User: The target is an acylphosphatase from Desulfobulbales, with this sequence: MSAQRMRALVHGQVQGVFFREHTRRQAHALDLRGWVRNRPDGTVETVFEGTPQSVSRMSSWLWLGSPMARVLRVETNEEVIGDLLPSGFEIRF

The starting binder is a nanobody, numbered sequentially like the target: QVQLQESGGGLVQAGGSLRLSCAASGNTSNLNFMGWYRQAPGKEREFVAAILRDGYPIYADSVKGRFTISRDNAKNTVYLQMNSLKPEDTAVYYCASLNRNYWGQGTQVTVSS

Computed backbone of the complex, before any changes:
């Protein structure tokens, strides 16, 4: 199966609740590469790449988030794979 | 609309097991993922486990290795097998959709020492 890359923007009470750390844990469990960061507007942005099945599972997990998060909405957009991502999953600042 | 109904709660000694069931009825075509939350007296409701339509499970750290979630899509039913129960697992257990739009009535689980 070919790889798929997804960008997601997570809205709600999602910063200051260890969301990025839990996203990295989930990405490792799903064998996804990419990154996650807090945006200045209070959202969490993540790009993740892997099998379509893993991308779909991650997209679903983002609605749950970290234990203390209160996710209100998840926007997803598939991206054309261009630049290589790191082989792992990292938190960006 | 969707209705969720829990069953299987009860009283059990520490170290014991219980199996909870959550049956979904109504327009279930929109239930992509279902799960379990619990609420102990004086505490906030917390996530326990969820299962996606394709069978992929997600667990809270506090229950990993002890609880197993599964589903039977033909019956629109989700199961939570709870093994090695501890007094700290005492709570009302609620079945819910992951986006929290639909909730069951709750079932009491009491684990005595």
């Amino acid at each position: 199966m070919s790889a798929q890359r997804m960008r997601a923007l997570v809205h709600g009470q999602v910063q200051g609740v260890f969301f990025r750390e839990h996203t990295r844990r989930q990405a490792h469990a799903l064998d996804l590469r990419g990154w996650v960061r807090n945006r200045p507007d209070g959202t969490v942005e993540t790009v993740f790449e892997g099998t379509p099945q893993s991308v779909s599972r991650m997209s679903s997990w983002l609605w749950l988030g970290s234990p203390m998060a209160r996710v209100l909405r998840v926007e997803t957009n598939e991206e054309v794979i261009g630049d290589l991502l790191p082989s792992g999953f990292e938190i960006r600042f | 609309q969707v209705q969720l109904q829990e069953s299987g709660g009860g009283l059990v000694q520490a170290g014991g097991s219980l199996r909870l069931s959550c049956a979904a009825s109504g327009n279930t075509s929109n239930l992509n993922f279902m799960g379990w939350y619990r609420q102990a007296p004086g505490k906030e409701r917390e996530f326990v486990a969820a299962i996606l339509r394709d069978g992929y499970p997600i667990y809270a750290d506090s229950v990993k290795g002890r609880f197993t979630i599964s589903r039977d899509n033909a019956k629109n039913t989700v199961y939570l097998q709870m093994n090695s129960l501890k007094p700290e697992d005492t709570a009302v257990y609620y079945c819910a959709s992951l986006n929290r739009n639909y909730w069951g009535q709750g079932t009491q689980v009491t684990v005595s020492s």

All structures and binding effects here come from computation, not measurement.

The binder's L52, in CDR2, rests against target R57 and S60. Does the L52A variant enhance predicted binding?

Reply: No, it greatly reduces predicted binding. The variant has no reliable placement on the target, probably because alanine is too small to fill the space leucine occupies.

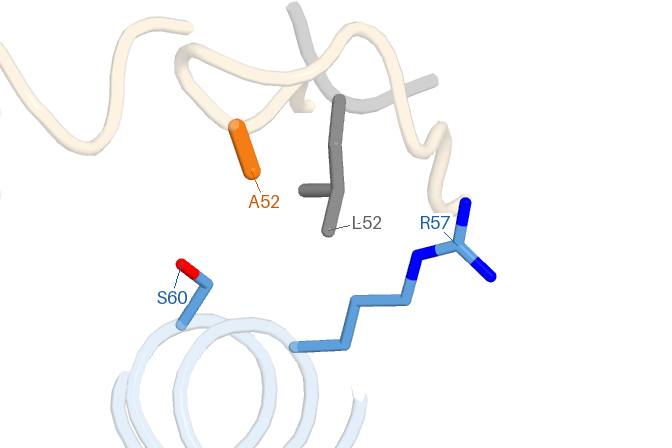
L52A beside target R57 and S60, with the old side chain in gray, the new one in orange and target residues in blue. These views use one predicted model apiece and draw its polar contacts as dashes; the description keeps to bonds found in a majority of the models.

User: Binder D54, also in CDR2, forms a salt bridge with target R57. How does D54W fare against the baseline?

Reply: It fares far worse in the predictions, with no dependable binding position. Tryptophan is bulky and neutral, so the lost charge pairing is a likely cause.

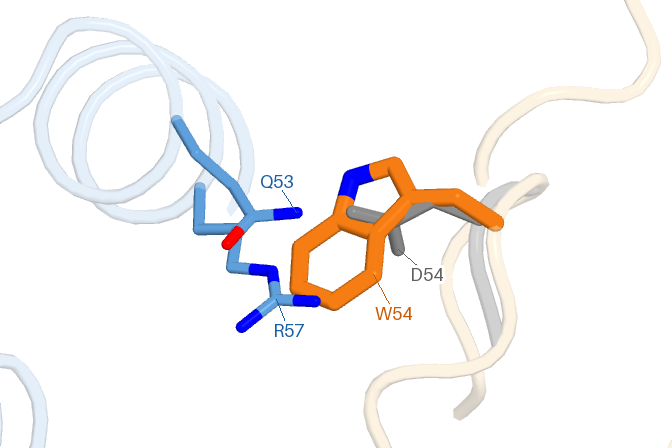
D54W laid onto the earlier design's pose, with target Q53 and R57.

User: Binder N99, in CDR3, has no consistent contact with the target. Good or bad for predicted binding: N99E?

Reply: Good, and this variant becomes the baseline. E99 hydrogen-bonds to target S60 and lies against W63, while binder N32 also gains a hydrogen bond to S60. Glutamate's extra length probably brings this helix within reach.

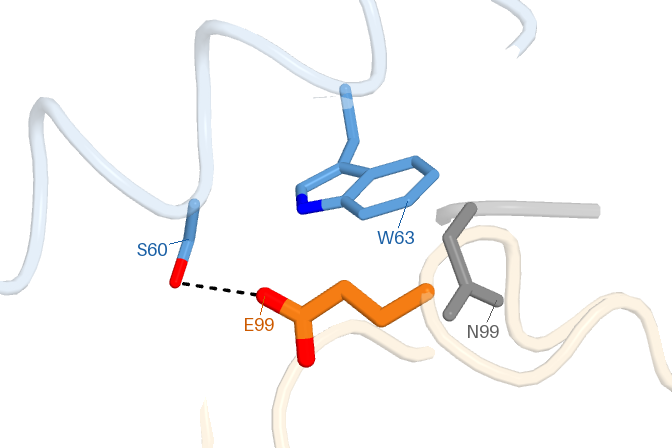
N99E with target S60 and W63, the old binder laid onto the new pose.

User: Binder Y56, in CDR2, hydrogen-bonds to target Q26 and sits against L30 and R57. Does Y56L enhance predicted binding?

Reply: No, it sharply reduces it, leaving the complex's arrangement uncertain. Leucine is hydrophobic, but lacks the flat ring and hydroxyl that seem to suit this spot.

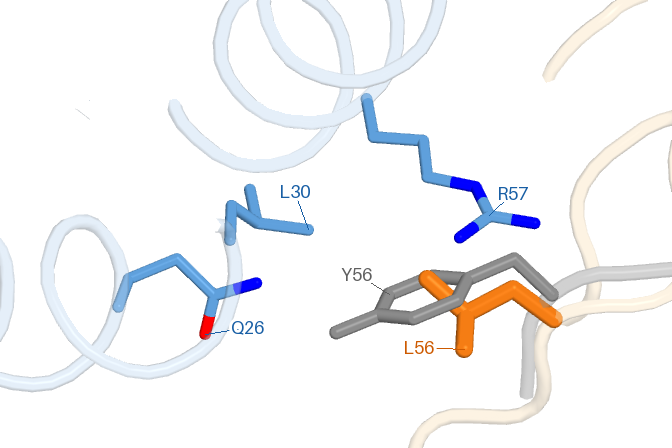
Y56L with target Q26, L30 and R57.

User: How does L52D compare with the baseline, where the binder's leucine lies along target R57 and S60?

Reply: It is predicted to fare far worse, and no convincing pose emerges. An acid near arginine might seem attractive, but this position appears to need nonpolar packing, and burying a carboxylate is costly.

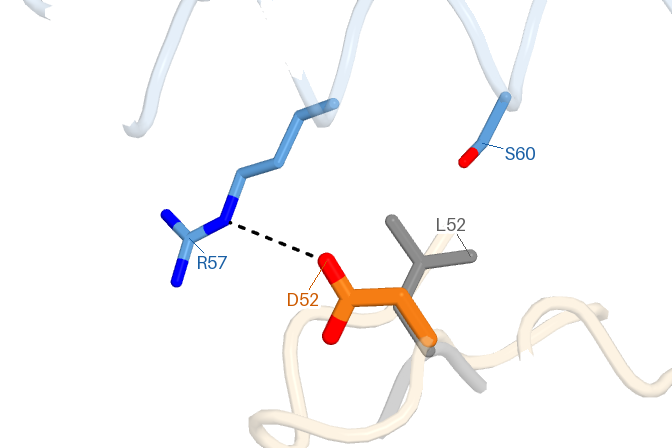
L52D with target R57 and S60.

User: Binder E99 hydrogen-bonds to target S60 and touches W63. Good or bad for predicted binding: E99M?

Reply: Bad. Methionine touches both residues but without the hydrogen bond, and binder L98 loses contact with target L64. Length alone apparently cannot replace glutamate's polar tip.

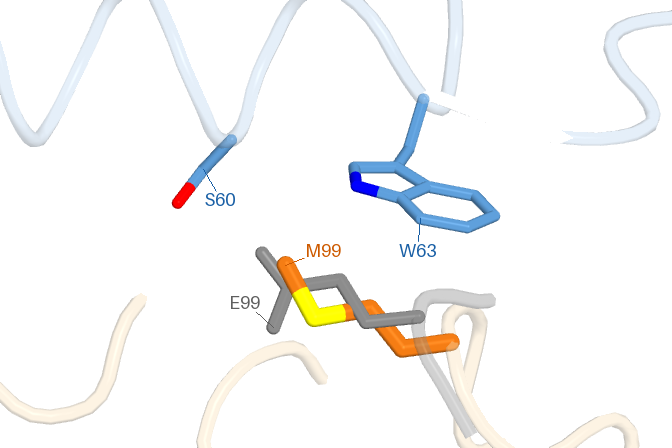
E99M with target S60 and W63.

User: Does L52N, replacing the binder's leucine against target R57 and S60, enhance predicted binding?

Reply: No, predicted binding falls steeply, with no trustworthy pose. Asparagine is close to leucine in size and uncharged, which suggests that polarity itself is unwelcome here.

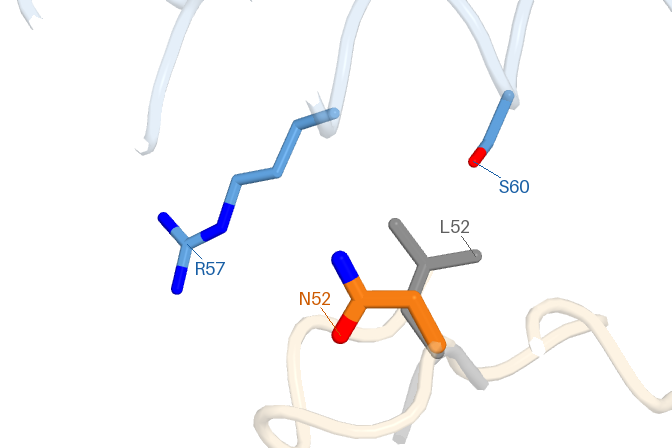
L52N laid onto the earlier design's pose, with target R57 and S60.

User: Y56F removes the binder's hydroxyl that bonds to target Q26, keeping the ring that meets L30 and R57. How does it fare against the baseline?

Reply: It fares worse in the predictions. The ring still contacts L30 and R57, but the Q26 hydrogen bond is gone, as is the one from binder E99 to target S60. Since this variant keeps a pose and Y56L does not, the ring probably anchors the loop while the hydroxyl adds to the fit.

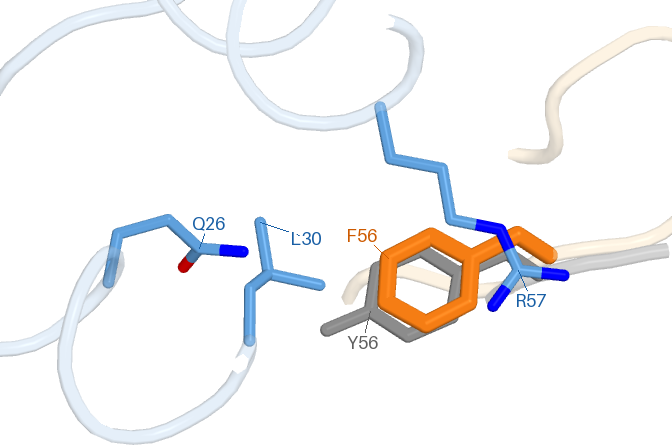
Y56F with target Q26, L30 and R57.

User: Binder N32, in CDR1, hydrogen-bonds to target S60. Good or bad for predicted binding: N32D?

Reply: Bad. D32 makes no lasting target contact, although binder F33 now touches S60. Aspartate has asparagine's shape but cannot donate a hydrogen bond from its side chain, which may explain the loss.

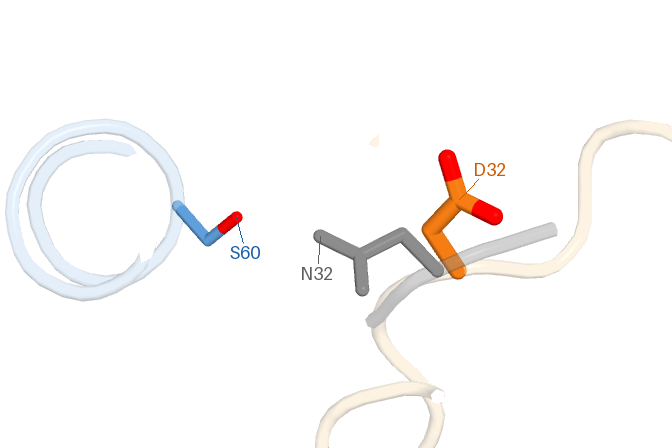
N32D with target S60.

User: Does Y56E enhance predicted binding, putting an acid where the binder's tyrosine meets target Q26, L30 and R57?

Reply: No, it weakens predicted binding severely, and the binder finds no clear placement. Glutamate could in principle pair with R57, but it likely covers the nonpolar L30 poorly.

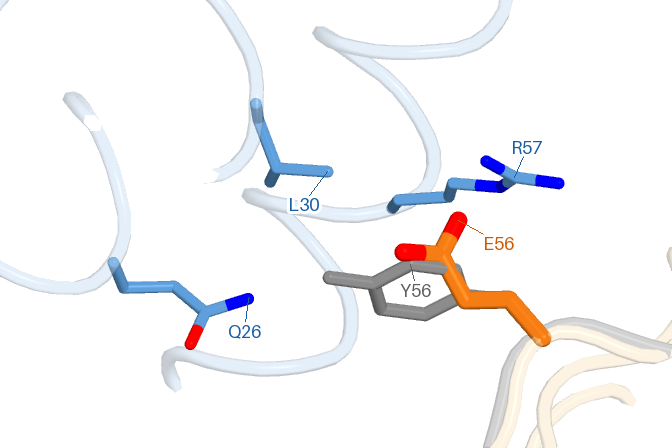
Y56E laid onto the earlier design's pose, with target Q26, L30 and R57.

User: How does D54T, at the binder's salt bridge to target R57, compare with the baseline?

Reply: It is expected to fare far worse, and its pose is unreliable. Threonine is small and polar, so bulk alone is unlikely to explain the earlier tryptophan result. Both edits remove the negative charge.

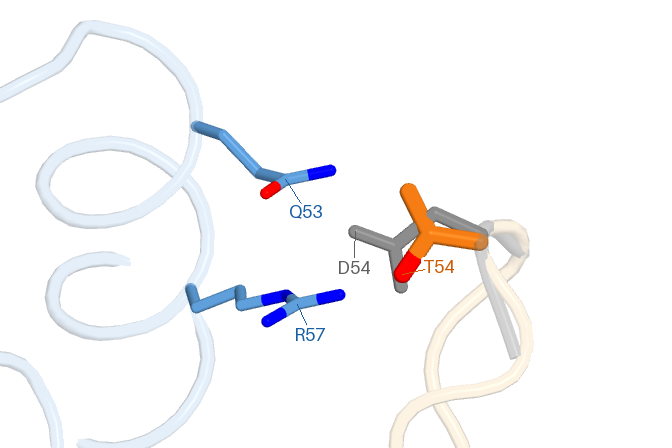
D54T laid onto the earlier design's pose, with target Q53 and R57.

User: Y56G removes the binder's side chain from target Q26, L30 and R57 altogether. Good or bad for predicted binding?

Reply: Very bad. No well-defined complex results. Glycine offers neither the packing nor the side-chain hydrogen bond, and may also loosen CDR2.

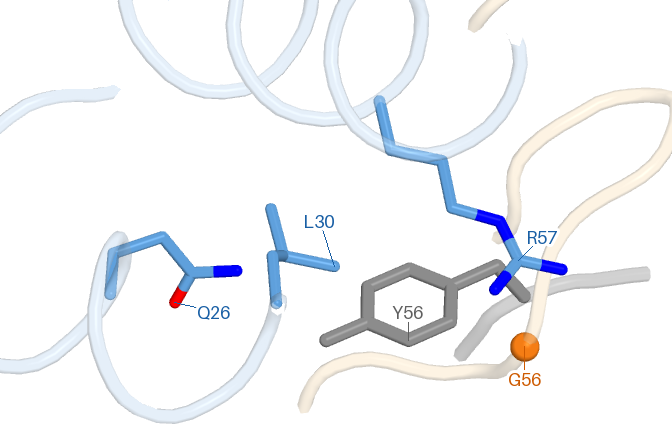
Y56G laid onto the earlier design's pose, with target Q26, L30 and R57.

User: Does Y56D, a short acid in place of the binder's ring against target Q26, L30 and R57, enhance predicted binding?

Reply: No, it greatly reduces it, again without a credible pose. As with glutamate, charge seems no substitute for a broad aromatic surface.

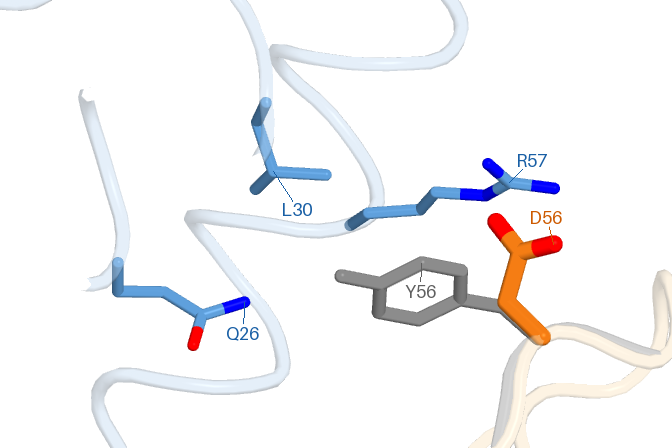
Y56D laid onto the earlier design's pose, with target Q26, L30 and R57.

User: How does E99L fare against the baseline, whose glutamate bonds to target S60 and leans on W63?

Reply: It fares worse in the predictions. Leucine keeps only the W63 contact, and binder L98 comes away from target L64. Both effects on this loop resemble those of methionine, suggesting that a purely nonpolar side chain positions CDR3 less well.

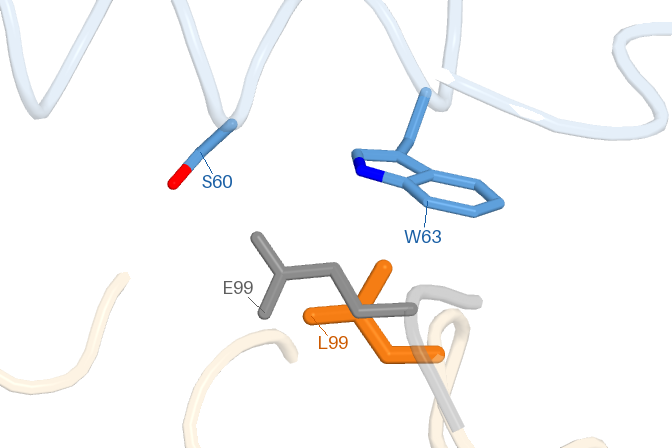
E99L with target S60 and W63.

User: Binder F33, in CDR1, contacts target L64 in the baseline. Good or bad for predicted binding: F33I?

Reply: Good, so the baseline is now N99E/F33I. I33 only grazes target S60, W61, W63 and L64, while binder I58 gains contact with L64. Binder N32 and E99 both lose their hydrogen bonds to S60. The smaller side chain may let the surfaces settle together differently, but these contacts do not clearly explain the gain.

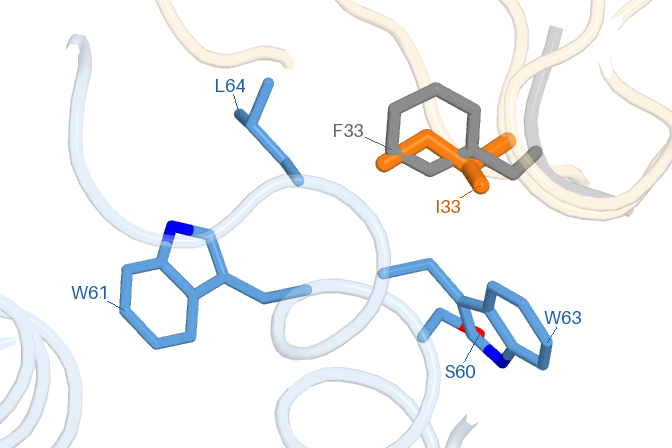
F33I with target S60, W61, W63 and L64.

User: Binder L52 still rests on target R57 and S60. Does L52I enhance predicted binding?

Reply: Yes, it enhances predicted binding and joins the baseline. I52 touches the same residues, and binder N32 regains its hydrogen bond to target S60. Unlike alanine, aspartate or asparagine, isoleucine preserves the nonpolar bulk, and its different branching may improve the fit.

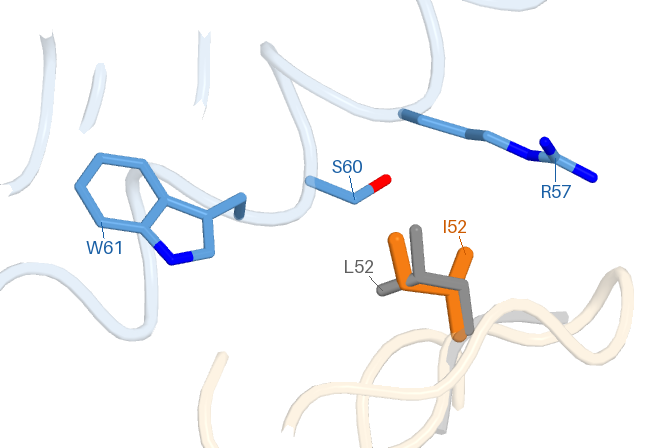
L52I with target R57, S60 and W61.

User: How does N32P compare with this baseline, where binder N32 hydrogen-bonds to target S60?

Reply: It is predicted to fare worse. Proline merely brushes S60 and has no polar side chain to bond with it. In the framework, binder D61 loses its salt bridge to target R25, and binder K64 is no longer near that like charge. Proline's rigidity may shift how the whole binder sits.

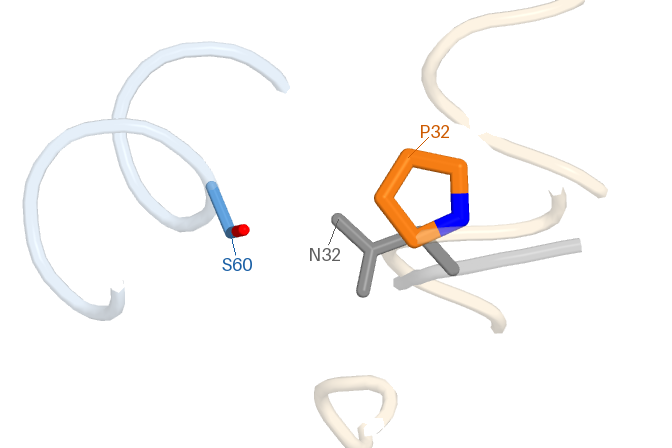
N32P with target S60.

User: Which design is best overall?

Reply: N99E/F33I/L52I, which is predicted to bind far better than the starting nanobody, with a confidently modelled interface. Its sequence is: QVQLQESGGGLVQAGGSLRLSCAASGNTSNLNIMGWYRQAPGKEREFVAAIIRDGYPIYADSVKGRFTISRDNAKNTVYLQMNSLKPEDTAVYYCASLERNYWGQGTQVTVSS

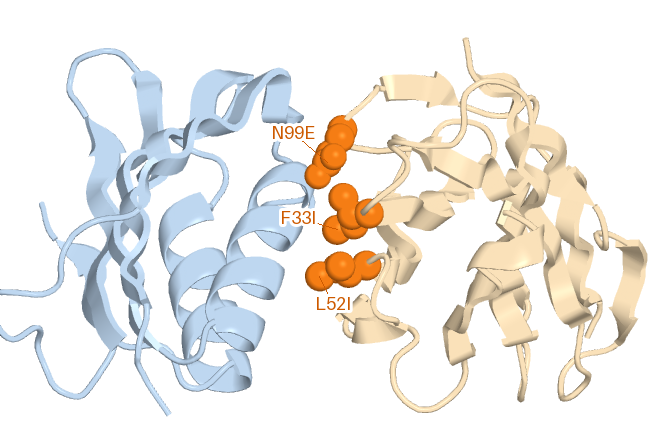
The whole final complex, with the target in pale blue, the binder in pale orange and the side chains that differ from the start as orange spheres.

User: What does this target want from a binder?

Reply: The predictions favor a close fit of CDR2 around the target's helical R57. That means a branched nonpolar side chain at binder position 52, with isoleucine the best of those tried, aspartate at 54 for the salt bridge, and tyrosine at 56 to cover target L30 and R57 and bond to Q26.

Nearby, they favor binder N32 for its hydrogen bond to target S60, and isoleucine over phenylalanine at 33. Glutamate is preferred at binder position 99 against target W63, although its bond to S60 is absent from the final design. Binder F47, I58 and L98 gather around target L64, I58 also meets target W61, and binder D61 pairs with target R25, but no variant tests these positions.

The edits to avoid, according to the predictions, are those that shrink binder position 52 or make it polar, neutralize 54, or remove the ring at 56. Smaller penalties follow from dropping the hydroxyl at 56, placing aspartate or proline at 32, or using methionine or leucine at 99.